The target is a LYR motif-containing protein from a seed plant (Spermatophyta), and the sequence used may be a single domain of it. The site is a helical surface where nonpolar side chains lie beside a row of acidic ones. The binder is a 123-residue nanobody.

Target sequence: MVKGLVWATAEDLARNRPAILSLYRQILRCLNSPKLPLTLAARLAKKGEARAIFLLASEERSLHNIADLMDAGEYTISLLQKGEVP

Starting nanobody: QVQLVESGGGLVQAGGSLRLSCAASGSISSYNRMGWYRQAPGKERELVAAITRLGFILYADSVKGRFTISRDNAKNTVYLQMNSLKPEDTAVYYCNFRPRSPDYGPGTGYDYWGKGTPVTVSS

This is the structural model for those sequences.
């Protein structure tokens, strides 16, 4: 009996696309916050880094691994909202 | 430091519906994953459904299309609408709360669990 990864179907990804895009948008919005101690140049670099991370993560097909990435991303938002840059 | 209060279980005929609720209180992190697991006699506890604060949803294959998970972030409450119930859905249903922190990494053993609410589906 194989206990294993739950592979994301097209339906699973479609159901969760709004939440994934919401995460991306909120991270970018947080990076624009004047609360962060970032210069304009550093802010743009962090936005590029976030975009690159999301592009790499888009290749993940394990639904449980995607959920874990969402958890990490949501935790990151909580840090940015406090004015902390991870 | 997190308390979970479950409600909504009971006895129901096959084809019927139940709605489970679980309210979290205490030291609630801003971001967390909440969900439902179930355990039937003689079987291992299994994931039924989970949802993150931003709305990312997991379902077990056995419940897709019949069960709907949702949450109210203002109330820190998760709901499970269970429709088209079958006798094989009979189990104790446990609320799960997974806080988000560097110390808890994804899939760690730092989850909080409710006491469980029994669901019996008769044929």
């Amino acid at each position: 009996m194989v206990k294993g990864l739950v592979w994301a179907t097209a339906e699973d990804l479609a159901r969760n696309r709004p939440a994934i895009l919401s995460l991306y948008r909120q991270i970018l919005r947080c990076l624009n916050s004047p609360k962060l101690p970032l210069t304009l140049a550093a802010r743009l670099a962090k936005k590029g880094e976030a975009r690159a991370i999301f592009l790499l993560a888009s290749e993940e097909r394990s639904l449980h691994n995607i959920a874990d990435l969402m958890d990490a991303g949501e935790y990151t938002i909580s840090l940015l909202q406090k004015g902390e840059v991870p | 430091q997190v308390q979970l209060v479950e409600s909504g279980g009971g006895l129901v005929q096959a084809g019927g519906s139940l709605r489970l609720s679980c309210a979290a209180s205490g030291s609630i992190s801003s971001y967390n994953r909440m969900g439902w697991y179930r355990q039937a006699p003689g079987k291992e506890r299994e994931l039924v459904a989970a949802i993150t604060r931003l709305g990312f949803i997991l379902y077990a294959d056995s419940v897709k299309g019949r069960f709907t998970i949702s949450r109210d972030n203002a109330k820190n409450t998760v709901y499970l609408q269970m429709n088209s119930l079958k006798p094989e859905d009979t189990a104790v249903y446990y609320c799960n709360f997974r806080p988000r922190s560097p110390d808890y990494g994804p899939g760690t053993g730092y989850d909080y669990w409710g006491k469980g609410t029994p669901v019996t589906v008769s044929s």

Numbering runs sequentially along each chain, not by an antibody scheme. Every structure and outcome here is computed, so anything said about binding is a prediction rather than a measurement.

At the start, the binder's CDR2 places Phe56 against target Asn16, Ile20, Leu63, Ile66, Ala67 and Met70, with binder Leu54 and Leu58 on either side. Arg33 in CDR1 forms salt bridges with target Asp68 and Asp71, and Arg100 in CDR3 also pairs with Asp71. Each design adds substitutions to the parent, the best binder so far, and is ranked against it.

The first design, Y31F+R100Y+P106Y, ranks lower than the parent. Binder Phe31 trades target Ile77 for Tyr75. Binder Tyr100 gives up the salt bridge to target Asp71 and lies against Asp71, Ala72 and Tyr75, while the new Tyr106 reaches target Asp68 and Asp71. Aromatic rings crowding the acidic patch could be unfavorable, but this design cannot separate the three substitutions.

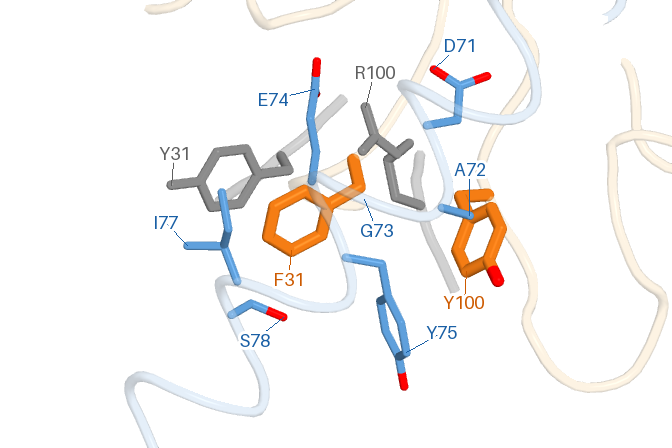
Y31F and R100Y beside target Asp71, Glu74 and Tyr75, with old side chains in gray, new ones in orange and target residues in blue. These views use one predicted model apiece and draw its polar contacts as dashes; only those that persist from model to model count as bonds in the text.

R33K ranks far lower, and the binder cannot be placed reliably. In the parent, Arg33 bridges target Asp68 and Asp71 and hydrogen-bonds to the backbone of Ala67. Lysine keeps the charge, but its single amino group probably cannot reproduce the network of a broad guanidinium group.

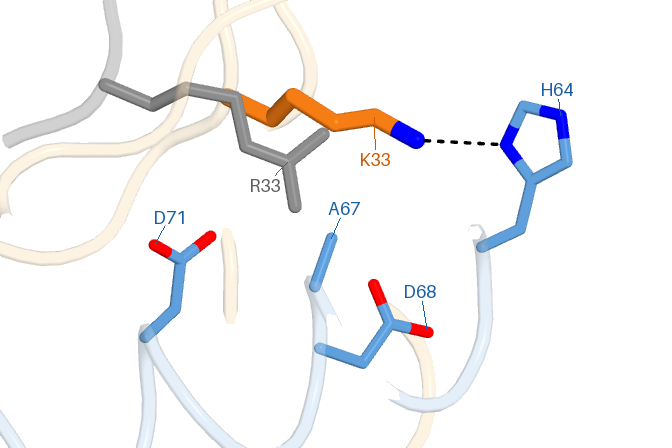
R33K with target His64, Ala67, Asp68 and Asp71.

With L54I+F56W+S101N the design also ranks much lower and has no dependable binding mode. Binder Leu54 had rested on target Leu23 and Glu74, and Ser101 only grazed target Tyr75. Tryptophan may be too large for the nonpolar patch that holds binder Phe56, though the other substitutions could share the blame.

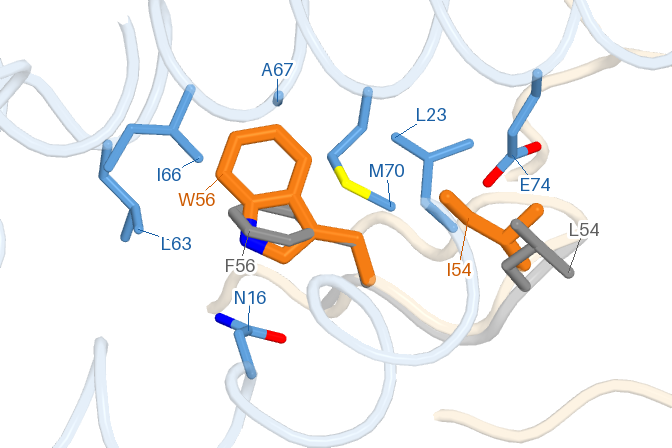
F56W and L54I laid onto the earlier design's pose, near target Leu23, Ile66, Met70 and Glu74.

L58I leaves the rank essentially unchanged. The binder's isoleucine keeps target Leu63 and exchanges Ala67 for His64. Either aliphatic shape seems to serve at this edge of the patch, and the parent retains leucine.

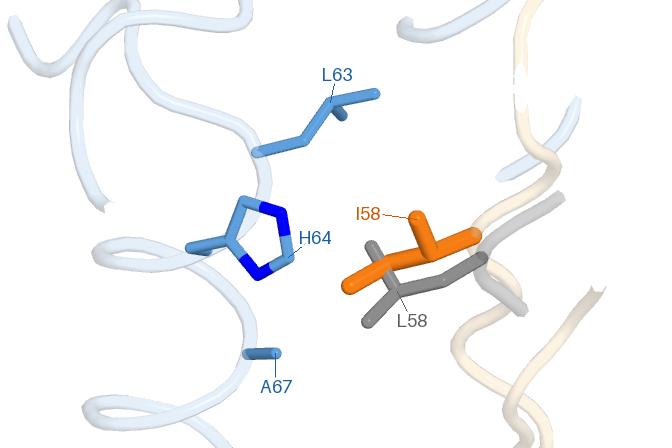
L58I next to target Leu63, His64 and Ala67.

F56E ranks lower. The binder shifts, and its glutamate touches target Ala19 and Met70 and hydrogen-bonds to Ser22, abandoning most of the surface the ring covered. Binder Tyr37 gains a hydrogen bond to target His64, but Leu54 loses target Leu23. A carboxylate is probably too costly to bury among nonpolar side chains.

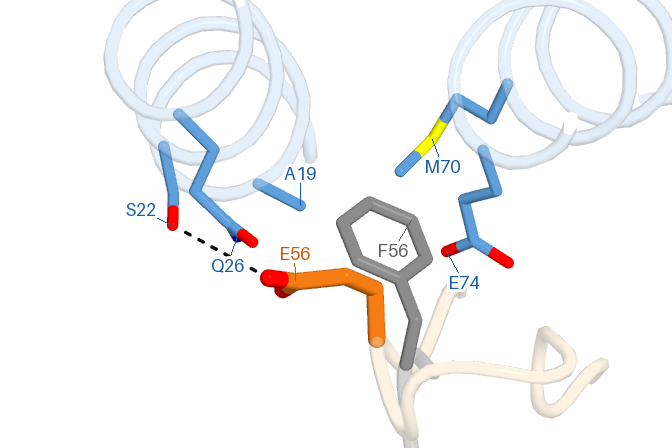
F56E near target Ala19, Ser22 and Met70, with the old binder laid onto the new pose.

For Y59F the rank is about the same. Both binder rings lie against target Arg15, so the hydroxyl appears to add little. The substitution is not kept.

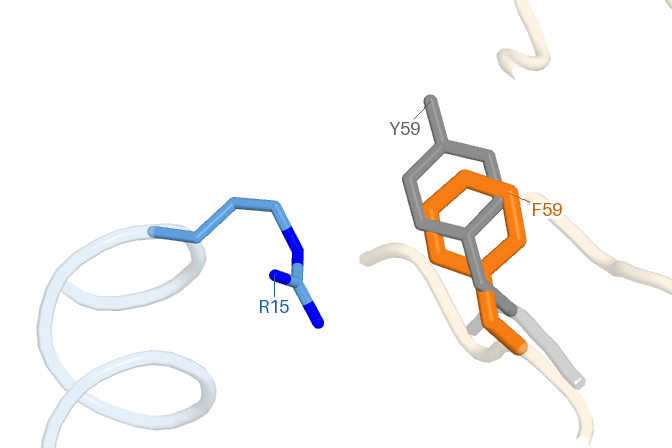
Y59F beside target Arg15.

L54M also ranks level with the parent. The binder's methionine preserves the contacts with target Leu23 and Glu74, including the backbone hydrogen bond to Glu74, and adds Ser22. A flexible nonpolar chain seems to fit without offering an advantage, so leucine stays.

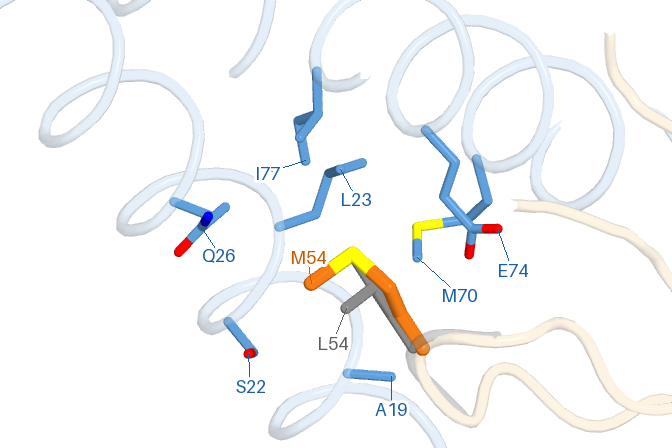
L54M among target Ser22, Leu23 and Glu74.

Y31F+P106Y+G109P makes no real difference to the rank and is set aside. The binder shifts, and none of the three new residues holds a steady target contact. Binder Thr52 loses its hydrogen bond to target Glu74, while Asn32 and Arg53 gain hydrogen bonds to target Asp71 and Gln26, respectively. These gains and losses may roughly cancel.

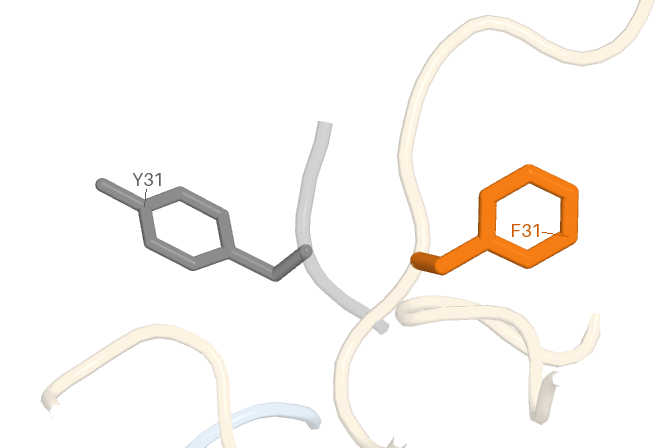
Y31F with the old binder laid onto the new pose, where no target residue is close enough to be drawn.

R33I ranks lower. Isoleucine touches target Ala67 and Asp71 but can form neither arginine's salt bridges nor its hydrogen bond. The binder moves, its Phe56 loses target Ala67, and its Lys64 comes near the like-charged target Arg15. Arginine's particular geometry seems to matter, although the contacts do not explain why lysine fares worse than isoleucine.

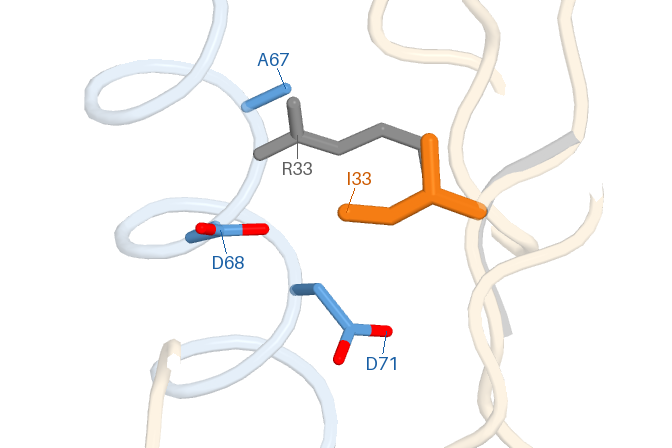
R33I near target Ala67, Asp68 and Asp71, with the old binder laid onto the new pose.

The combination R33I+L54V+Y59D likewise ranks below the parent. Binder Ile33 only brushes target Asp71, and the shorter Val54 makes glancing contacts where leucine sat against target Leu23 and Glu74. Binder Asp59 forms a salt bridge with target Arg15 but also lies near the negative Asp12. The new ion pair does not appear to offset the losses.

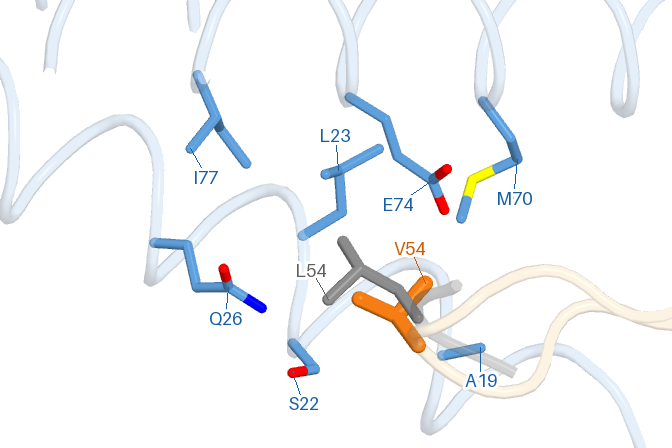
L54V with target Ala19, Leu23, Gln26, Met70 and Glu74.

N32L+F56I+R100N ranks lower as well. In a shifted pose, binder Leu32 meets target Asp71 and Tyr75. Binder Ile56 keeps target Asn16, Ile20 and Met70 and adds Ala19, but loses Leu63, Ile66 and Ala67. Binder Asn100 has no salt bridge and only skims target Tyr75 and Ser78. Any of these changes could contribute.

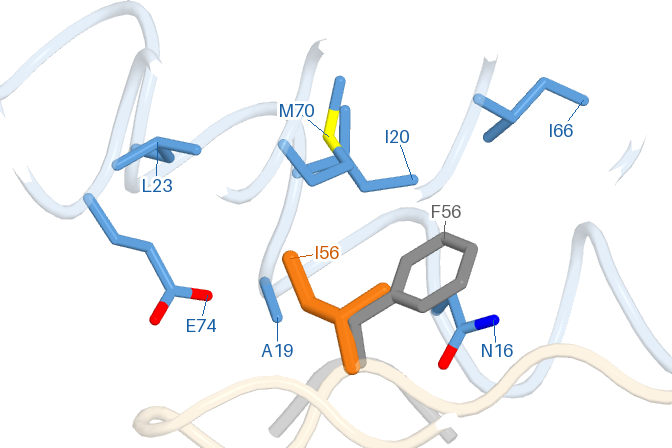
F56I beside target Asn16, Ala19, Ile20 and Met70.

On its own, F56I ranks far lower, with no trustworthy placement of the binder. Isoleucine is nonpolar, but it is smaller and branched, and probably cannot span the patch from target Asn16 to Ala67 as the flat ring does. Why the previous combination suffers less is unclear.

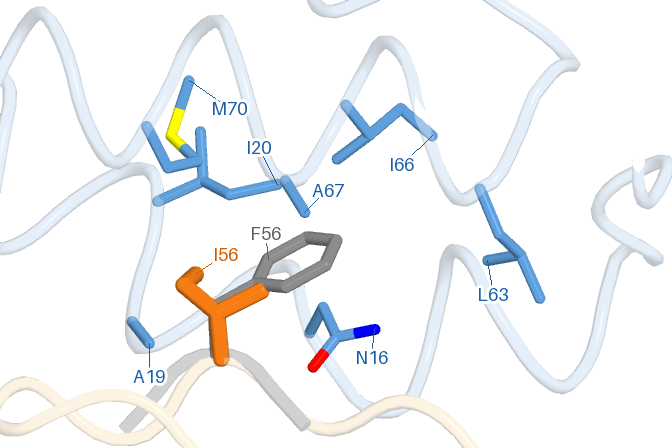
F56I with target Ile20, Leu63, Ile66, Ala67 and Met70.

I57R holds about the same rank and is not adopted. This binder position hydrogen-bonds to target Asn16 through its backbone both before and after, which probably explains why such a different side chain is tolerated.

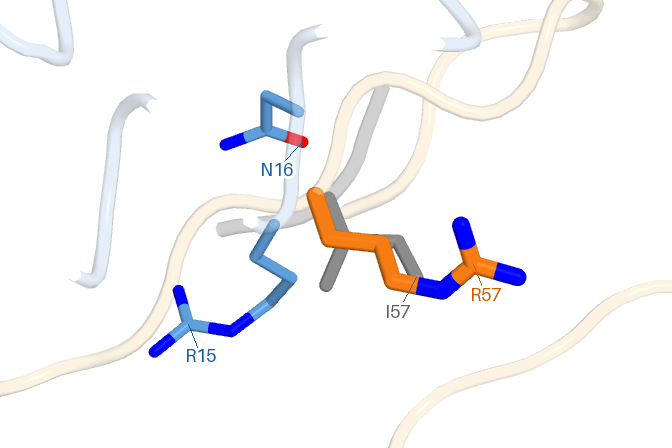
I57R near target Arg15 and Asn16.

With T52V the design ranks far lower and yields no reliable complex. Valine resembles threonine in shape but lacks the hydroxyl that can hydrogen-bond to target Glu74. That bond alone may not explain the drop, since Y31F+P106Y+G109P loses it without penalty. A small polar group may also suit the acidic surroundings or help shape the binder's loop.

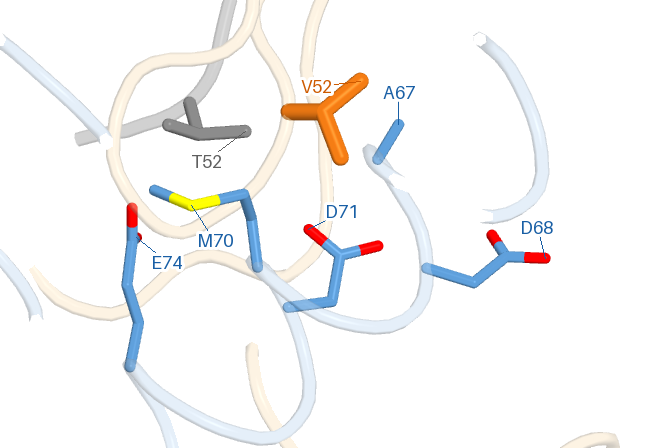
T52V laid onto the earlier design's pose, near target Met70, Asp71 and Glu74.

R100Y alone ranks higher and becomes the parent. Binder Tyr100 surrenders the salt bridge to target Asp71, keeps contact with Asp71 and Tyr75, and adds Ala72. With binder Arg33 already pairing with Asp71, a ring covering this helix surface may be worth more than another charge. The first design contains the same substitution, so its lower rank presumably involves Y31F, P106Y or their interplay with Tyr100.

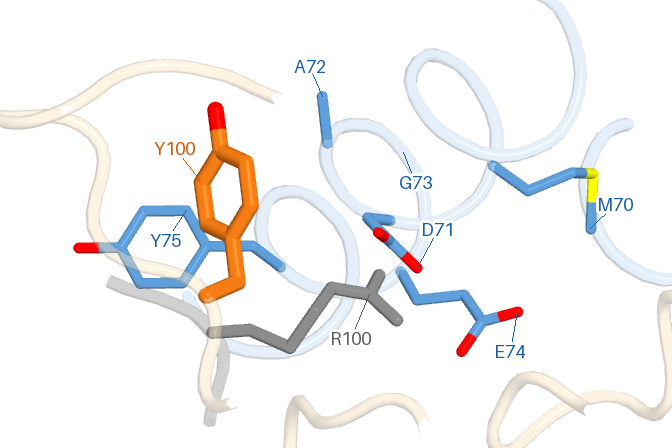
R100Y against target Asp71, Ala72 and Tyr75.

Added to this parent, S30R+P99Q+G109A ranks higher again, and all three substitutions are carried forward. Where binder Ser30 only grazed target Ser78, Arg30 hydrogen-bonds to target Gln26 and Gln81, lies along Glu74, Ile77 and Ser78, and forms a salt bridge with Glu74. Binder Arg53 also pairs with target Glu74, while the hydrogen bonds to it from Thr52 and the backbones of Arg53 and Leu54 disappear. Arg30 is the most visible change, but it is not isolated, and binder Gln99 and Ala109 could affect CDR3 shape without steady target contact.

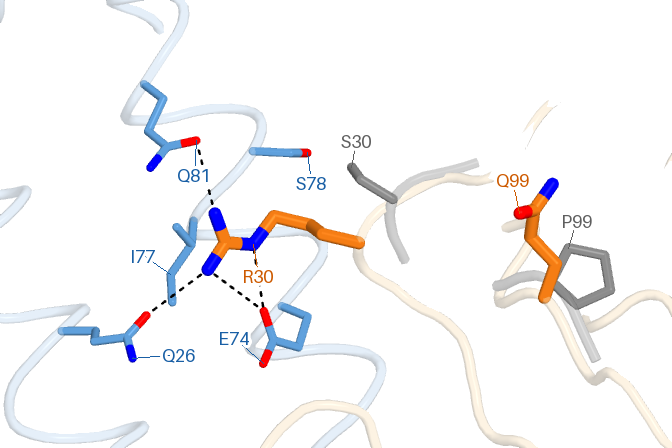
S30R and P99Q, with target Gln26, Glu74, Ile77, Ser78 and Gln81.

R30S+Y31F+T52R ranks far below the new parent. The pose shifts, and binder positions 30 and 31 lose their hold on the target around Glu74 and Ser78. Binder Arg52 forms a salt bridge with target Asp71, while Arg33 loses its bridges to Asp68 and Asp71. The new arginine may displace the old one, though the effect cannot be separated from the removal of Arg30.

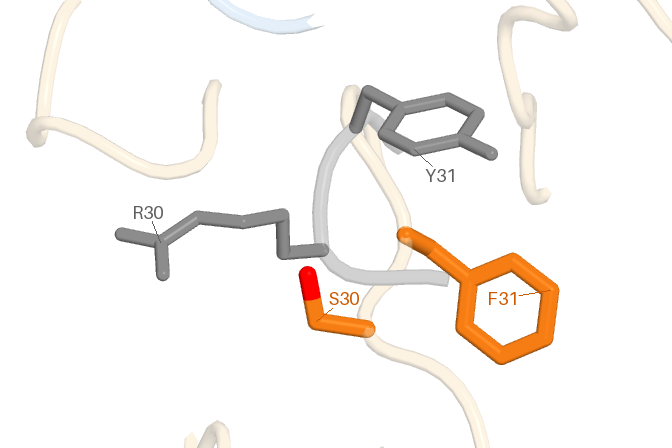
R30S and Y31F with the old binder laid onto the new pose, where no target residue is close enough to be drawn.

Y31M+L54Y+P102I ranks much lower, and no credible pose emerges. In the parent, binder Tyr31 and Pro102 both touch target Tyr75, and Leu54 fits among target Ser22, Leu23, Gln26 and Glu74. Tyrosine may be too bulky for that space, or the other substitutions may disturb the loops around target Tyr75.

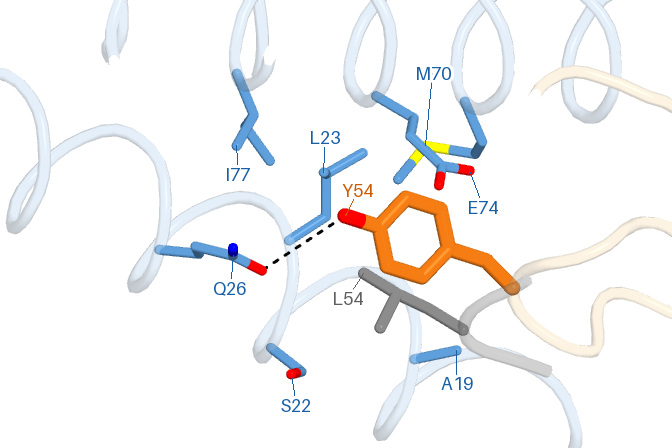
L54Y among target Ser22, Leu23, Gln26 and Glu74.

L58F sends the design far lower in rank, again without a dependable placement. Binder Leu58 rests on target Leu63 and His64 in the parent. Since isoleucine was tolerated here in the starting binder, the larger, rigid ring probably exceeds the available room.

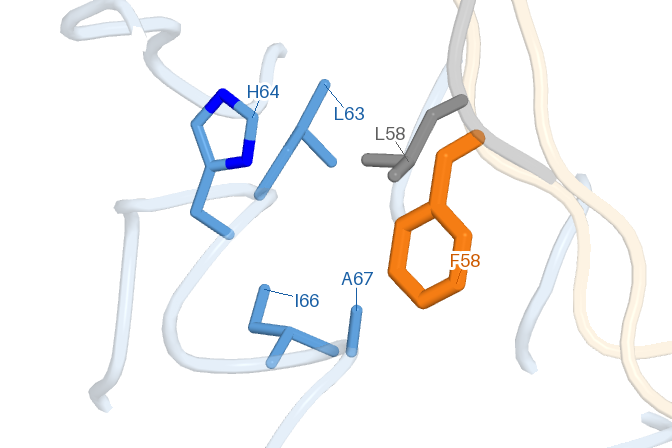
L58F near target Leu63, His64, Ile66 and Ala67.

The best design overall is S30R+P99Q+R100Y+G109A. It ranks far higher than the starting nanobody, and its interface is predicted with moderate confidence.

Final nanobody: QVQLVESGGGLVQAGGSLRLSCAASGSISRYNRMGWYRQAPGKERELVAAITRLGFILYADSVKGRFTISRDNAKNTVYLQMNSLKPEDTAVYYCNFRQYSPDYGPGTAYDYWGKGTPVTVSS

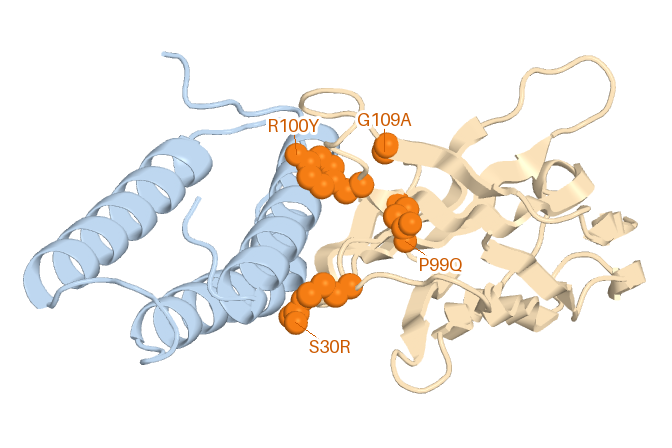
The final complex, with the target in pale blue, the binder in pale orange and side chains that differ from the start as orange spheres.

Against this target, the predictions favor a closely fitted nonpolar center bordered by well-placed arginines. Binder position 56 does best with phenylalanine, covering target Ile20, Leu63, Ile66, Ala67 and Met70. Its neighbors suit medium-sized nonpolar chains: leucine or methionine at 54, and leucine or isoleucine at 58. Binder Arg33 serves target Asp68 and Asp71, and Arg30 and Arg53 meet target Glu74 in the best design. Tyrosine is favored over arginine at binder position 100, beside target Ala72 and Tyr75, and threonine is the preferred residue among those tried at 52. Binder position 57 tolerates a very different side chain, and 59 accepts either tyrosine or phenylalanine.

The predictions argue against lysine or isoleucine at binder position 33, valine at 52, glutamate or isoleucine at 56, and phenylalanine at 58. Tryptophan at 56, tyrosine at 54 and arginine at 52 are also suspect, although each appears only in combination. Keeping a charge or adding a salt bridge is not enough in these models, which favor side chains whose shape also fits their part of the target.